User: The target is an AMP-binding enzyme from Bacillus.

Target sequence: RTGDLVKWTENGELIYLGRKDHQVSIRGFRIELSEIEAQLLALNEVKEAVVTTVKDASDQDALVAYVITDAETAALKESLKRILPEYMVPSWIIKLDQLPMTANGKVDLKALPAPD

Starting binder: SWREMAREAREQLERGRREFGDVEEFRKYLELHLKIGRRNLEYSKEQIEENRRAYEEGRISGEEYERRHAELQELLKFNEEFIREVEEELRKLQ

Computed backbone of the complex, before any changes:
């Protein structure tokens, strides 16, 4: 909660904008991972989405998305390419049956499978 | 490199105008990119300050400082120009 970003709407409601600890730097650009997650969740076919980074073959940070969806991942990637800057499009989109959870009810990032 | 990514982002902005037939969809696209651009403008300013601090604290050489400074100044200029371009496109929709 302390690291959460929020704002007030004109209706006086507080909305959740994401967490600061979800920002990463890739090749000179600062990327808010929750923005990518939001775009995936905006697609009707996507039920859950989490985005994080992994090291690629060149030992550079690369984006990976894990989704619970009936859609083809290629279609999801094309949808993201239409909306987001290319550098924010995940290198991999991996389908899961469920997101692994910690005892606290948060996504267990350590339990996510590595991309091929 | 960031130069390749910057060129691709600018080209995507231009293609985006052609790909959106709905003005409100295009407006939302532009607003998202403005938010992203403003975040990266602030980040480029932070990187410039960190580079200066790294040199002053002796963590990098003067040659490395000058090289990084030149790169970061170009990145700052790109972020400023990108924001200006997005803002101009938004004005056209008003």

All structures and outcomes here are computed predictions, and no affinity is measured.

What does the binder substitution I83->V do in the first round?

Advisor: It is predicted to be beneficial and gives the new working design. Neither side chain at this helix 3 position steadily touches the target. Elsewhere, binder H33 gains packing against target L84, and binder Q47 hydrogen-bonds to the backbone of target G28. The smaller valine may let the helices settle differently.

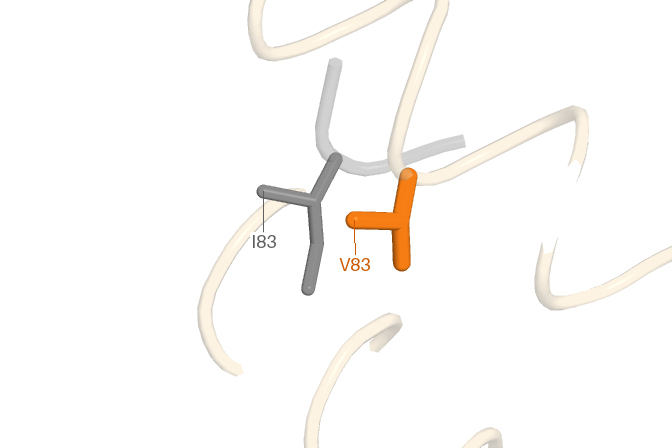
Binder I83->V, with no target residue close enough to draw; close-ups show old side chains in gray, new ones in orange and target residues in blue. The close-ups each come from a single predicted structure, whose polar contacts are dashed; the text follows the consensus of the predictions, so the two can differ.

User: What about I36->F, in helix 2?

Advisor: The prediction is strongly deleterious. Isoleucine rests against target P85 and M88, and phenylalanine reaches E35 and L84 as well. However, both contacts gained in the previous round disappear. The ring may be too bulky, displacing neighboring parts of the binder, so I36 stays.

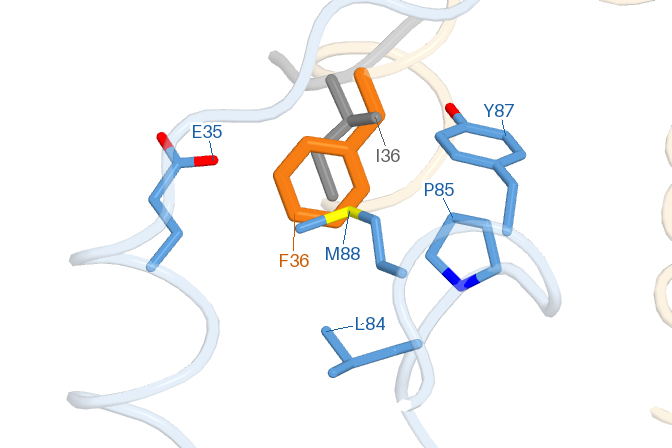
I36->F with target E35, L84, P85, Y87 and M88.

User: How does N40->L fare, one turn along?

Advisor: It is predicted to be strongly deleterious. Binder N40 lies against target F29 and hydrogen-bonds to Y87 and the R30 backbone. Leucine is similar in size but its side chain cannot make those bonds, which may be why no reliable binding arrangement emerges.

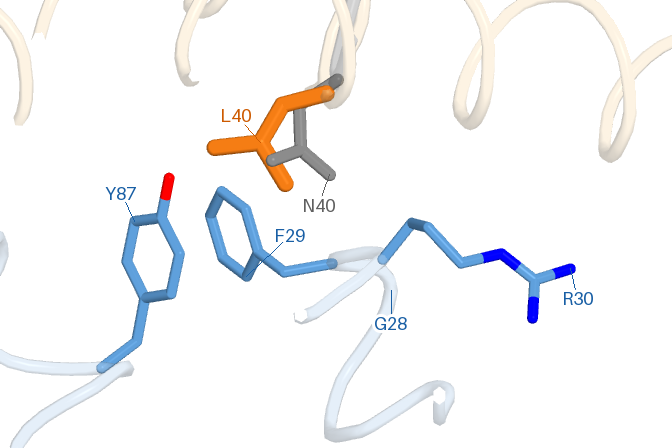
N40->L, laid onto the earlier pose, with target G28, F29, R30 and Y87.

User: And Y43->I, also in helix 2?

Advisor: This too is strongly deleterious in the predictions. The tyrosine spreads over target S25, G28, F29 and R30 and hydrogen-bonds to S25. Isoleucine offers neither the broad ring nor the hydroxyl, and the binder can no longer be placed with confidence.

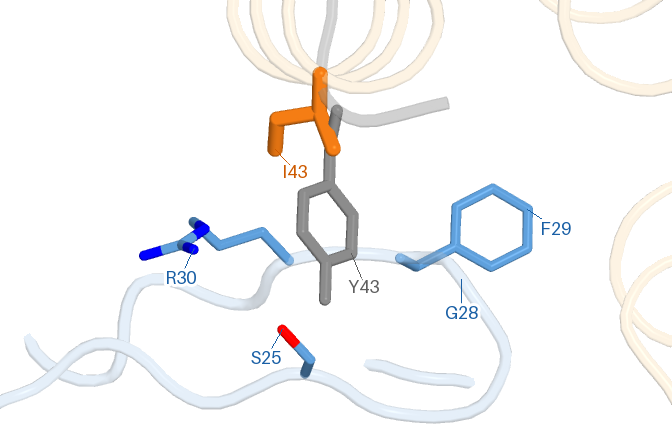
Y43->I with target S25, G28, F29 and R30.

User: What happens with E8->R in helix 1?

Advisor: It is predicted to be beneficial and joins V83 in the working design. Binder E8 puts a negative charge near target E86, whereas arginine forms a salt bridge with it. Turning repulsion into attraction plausibly explains the gain. Binder I36 also picks up contact with target Y87.

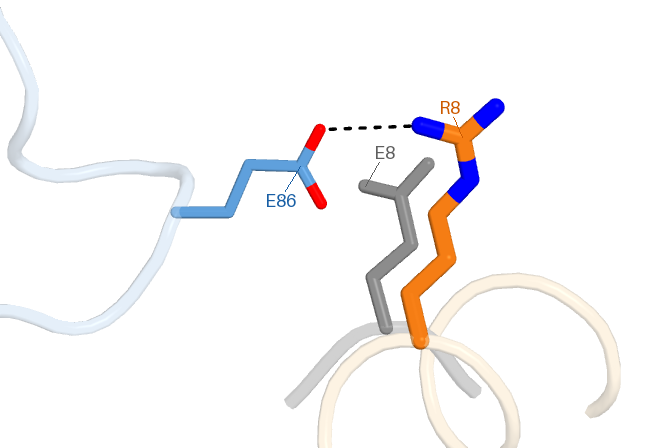
E8->R with target E86.

User: Does E57->A matter?

Advisor: It is predicted to be neutral, so the working design keeps E57. Neither residue at this helix 2 position makes lasting contact with the target.

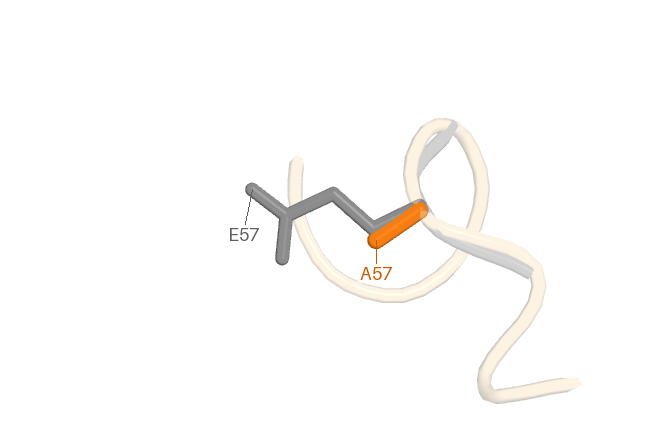
E57->A, with no target residue near enough to show.

User: What about M5->V in helix 1?

Advisor: The predicted effect is deleterious, and M5 remains. Methionine touches target F29, while valine touches R27, F29 and Y87. Yet binder H33, I36 and Q47 each lose a contact. The shorter side chain may draw this end of the binder inward at the expense of helix 2.

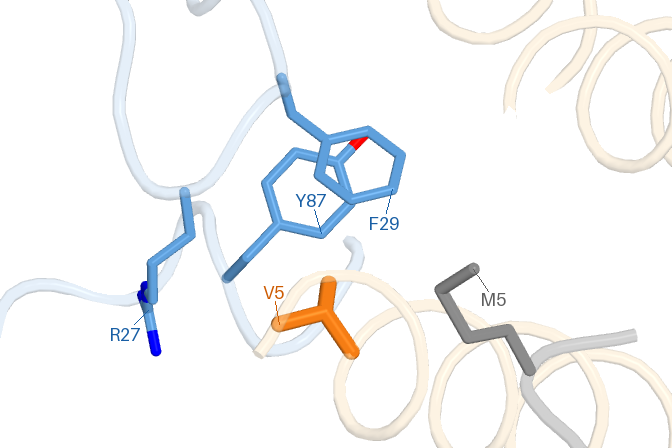
M5->V, with the old binder laid onto the new pose, beside target R27, F29 and Y87.

User: How does Q47->I turn out?

Advisor: It is predicted to be strongly deleterious. From helix 2, glutamine hydrogen-bonds to the backbone of target G28, which isoleucine only grazes. Binder I36 also loses target Y87. Glycine has no side chain to pack against, so a polar partner for its backbone seems the better match.

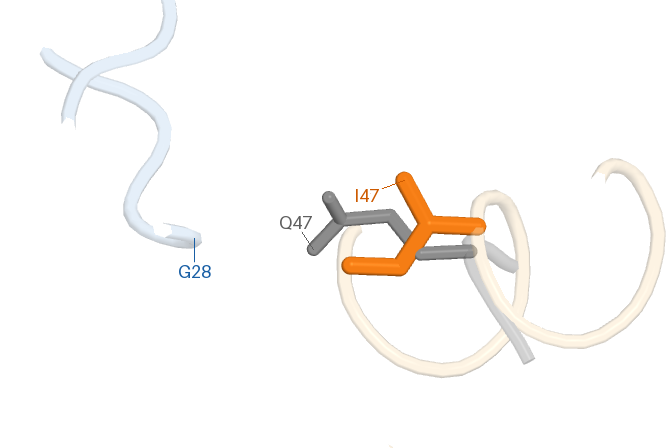
Q47->I with target G28.

User: And L32->H, earlier in that helix?

Advisor: The predictions make it strongly deleterious. Leucine only brushes target Q39, I83 and L84. Histidine packs against target I83, and helix 1 gains contacts with target R27 and Y87. These contacts do not explain the drop, though a polar ring may suit this partly hydrophobic spot poorly.

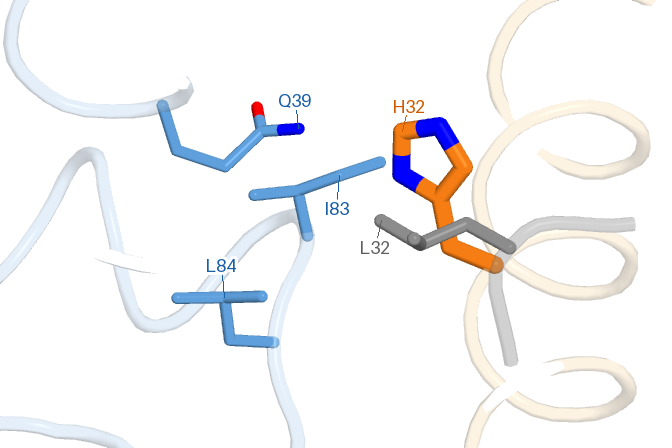
L32->H with target Q39, I83 and L84.

User: What does F20->L do?

Advisor: A neutral result is predicted, and F20 is kept. This binder loop residue makes only glancing contact with target R82, so little seems lost when leucine makes no steady contact at all.

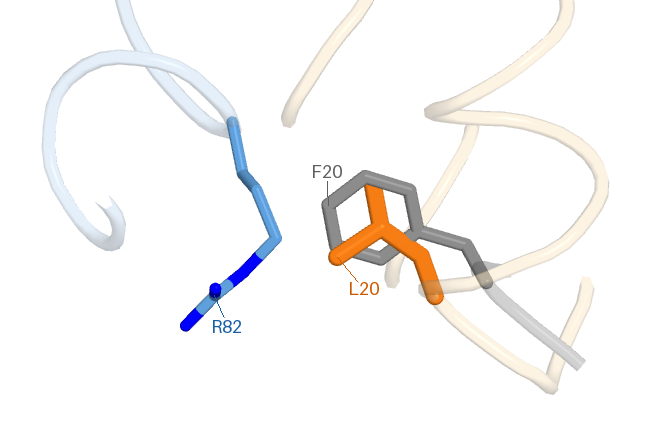
F20->L with target R82.

User: What about L75->K in helix 3?

Advisor: It is predicted to be deleterious and is not carried forward. Leucine sits against target G28 and F29, while lysine scarcely reaches G28. Binder E25 gains a salt bridge with target R82, but binder I36, N40 and Y43 each lose a contact. A nonpolar side chain probably suits the F29 ring better.

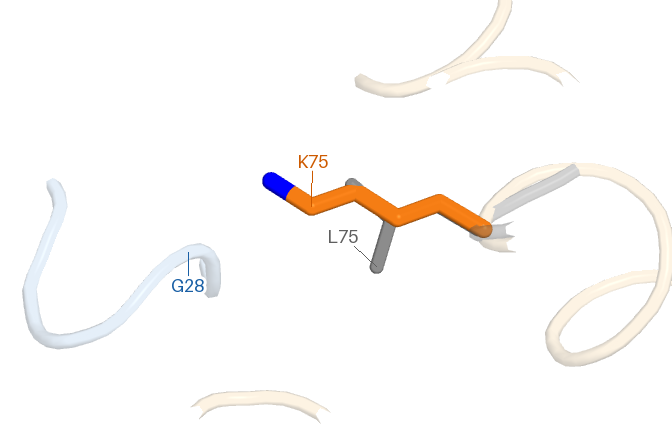
L75->K, with the old binder laid onto the new pose, beside target G28.

User: How does N40->T compare with the working design?

Advisor: It is strongly deleterious by prediction, with no dependable placement on the target. Threonine is polar, but it is shorter and branched, and probably cannot reproduce the amide's bonds to target Y87 and the R30 backbone. Polarity alone appears insufficient.

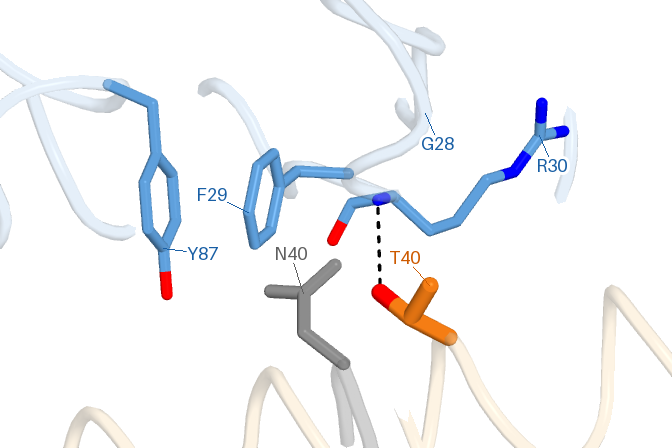
N40->T with target G28, F29, R30 and Y87.

User: And K35->V, in helix 2?

Advisor: That substitution is predicted to be deleterious. Binder K35 forms a salt bridge with target E35, which the short, uncharged valine hardly touches. Binder H33, I36 and N40 also lose contacts. New ones, from binder M5 to target R27 and binder E25 to target R82, apparently do not compensate.

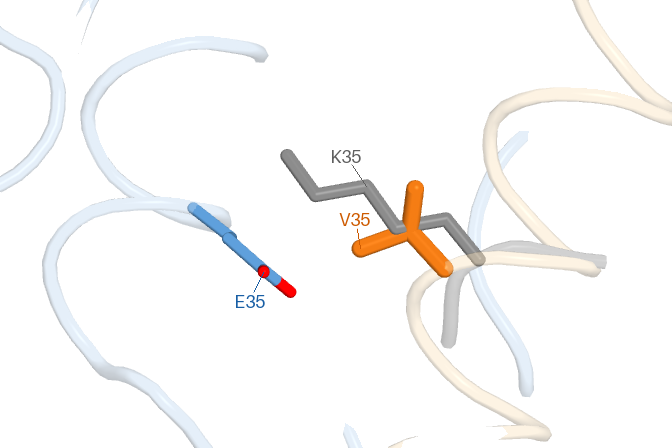
K35->V with target E35.

User: What happens with R39->N, a turn further on?

Advisor: The predicted outcome is deleterious, so R39 stays. Asparagine trades arginine's salt bridge with target E35 for a hydrogen bond to target R30. Binder L32 now touches E35, but binder I36, N40 and Q47 lose contacts. Together with the previous round, this suggests that target E35 favors both long, positive partners.

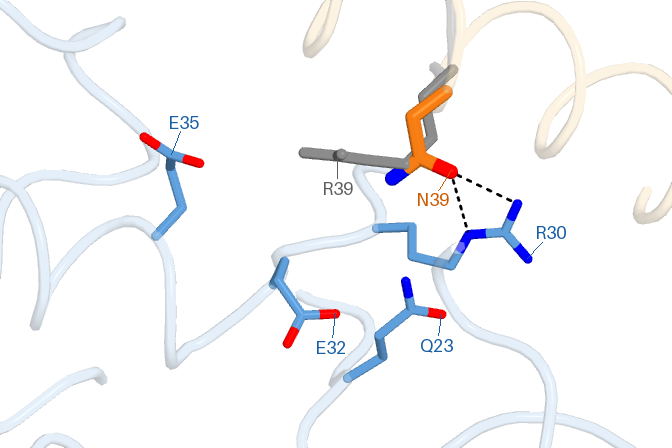
R39->N with target Q23, R30, E32 and E35.

User: What about L32->I?

Advisor: It is predicted to be strongly deleterious. Like histidine, isoleucine packs against target I83, where leucine makes only light contact. Binder M5 and R39 gain contacts, while H33, I36 and N40 lose some. Since a hydrophobic replacement also fares badly, leucine's particular shape may matter, perhaps in positioning helix 2.

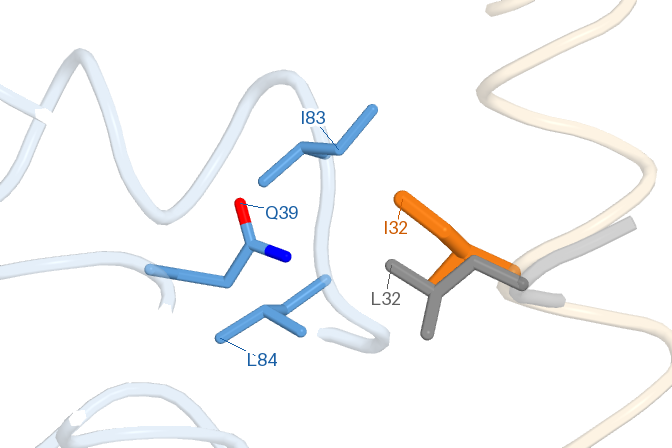
L32->I with target Q39, I83 and L84.

User: And N40->I?

Advisor: Again the prediction is strongly deleterious, and no trustworthy complex emerges. Isoleucine cannot supply asparagine's hydrogen bonds to target Y87 and the R30 backbone. Leucine, threonine and isoleucine all lack the amide, which points to that group as the likely requirement.

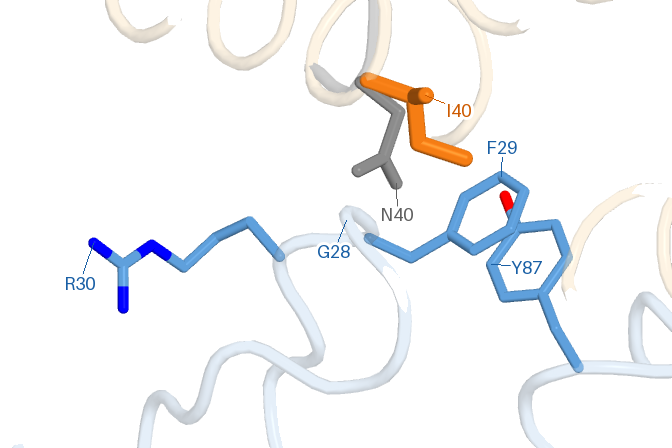
N40->I, laid onto the earlier pose, with target G28, F29, R30 and Y87.

User: What does F82->K do in helix 3?

Advisor: It is predicted to be beneficial and enters the working design. Neither phenylalanine nor lysine steadily contacts the target, and binder I36 even loses its packing against target Y87. The contacts leave this gain unexplained.

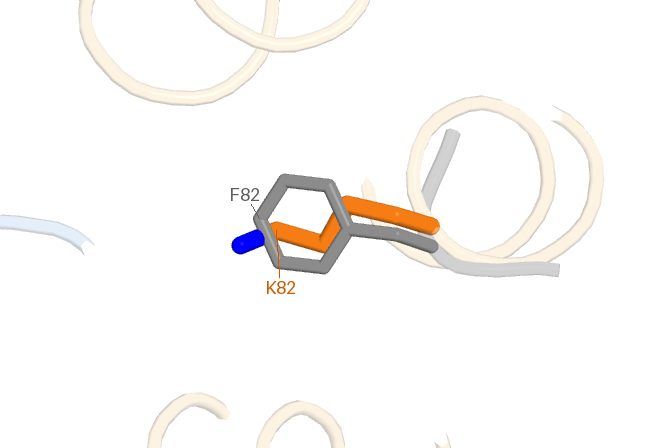
F82->K, with no target residue close enough to draw.

User: Which design is best overall, and what does this target want from a binder?

Advisor: The best carries E8->R + F82->K + I83->V. It is predicted to be a large improvement on the start, with a confidently modelled interface.

Final binder: SWREMARRAREQLERGRREFGDVEEFRKYLELHLKIGRRNLEYSKEQIEENRRAYEEGRISGEEYERRHAELQELLKFNEEKVREVEEELRKLQ

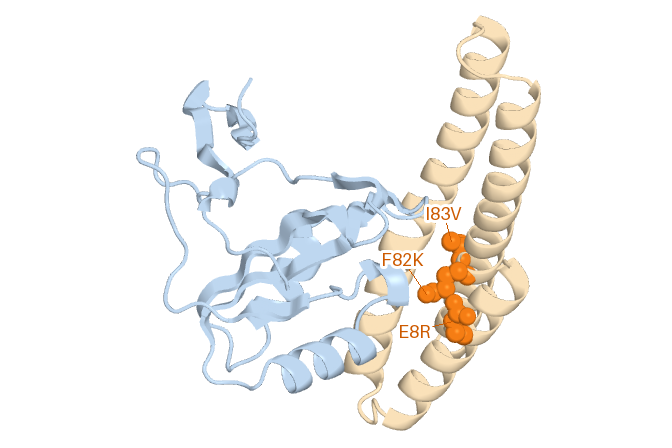
The final complex, with the target in pale blue, the binder in pale orange and side chains that differ from the start as orange spheres.

The predictions favor an interface carried mainly by binder helix 2. Along target S25 to R30, they call for an amide at binder position 40, tyrosine at 43 and glutamine at 47, all making hydrogen bonds. Nonpolar L75 packs against target F29, and binder position 5 does better with methionine than valine.

Against target P85 and M88, they favor the moderately sized I36, with leucine kept at binder position 32. Acidic target residues are best met by positive side chains: binder K35 and R39 for E35, and R8 for E86. Binder Q12, Y29, H33 and F78 also make contacts, but no round tests them. Away from the interface, V83 and K82 are favored, while the substitutions at 20 and 57 make little difference.

The predictions argue against replacing the hydrogen-bonding side chains with aliphatic ones, putting a bulky ring at 36, adding charge at 75 or facing target E86 with an acid. They also caution against pursuing extra contacts at one position when established ones are lost elsewhere.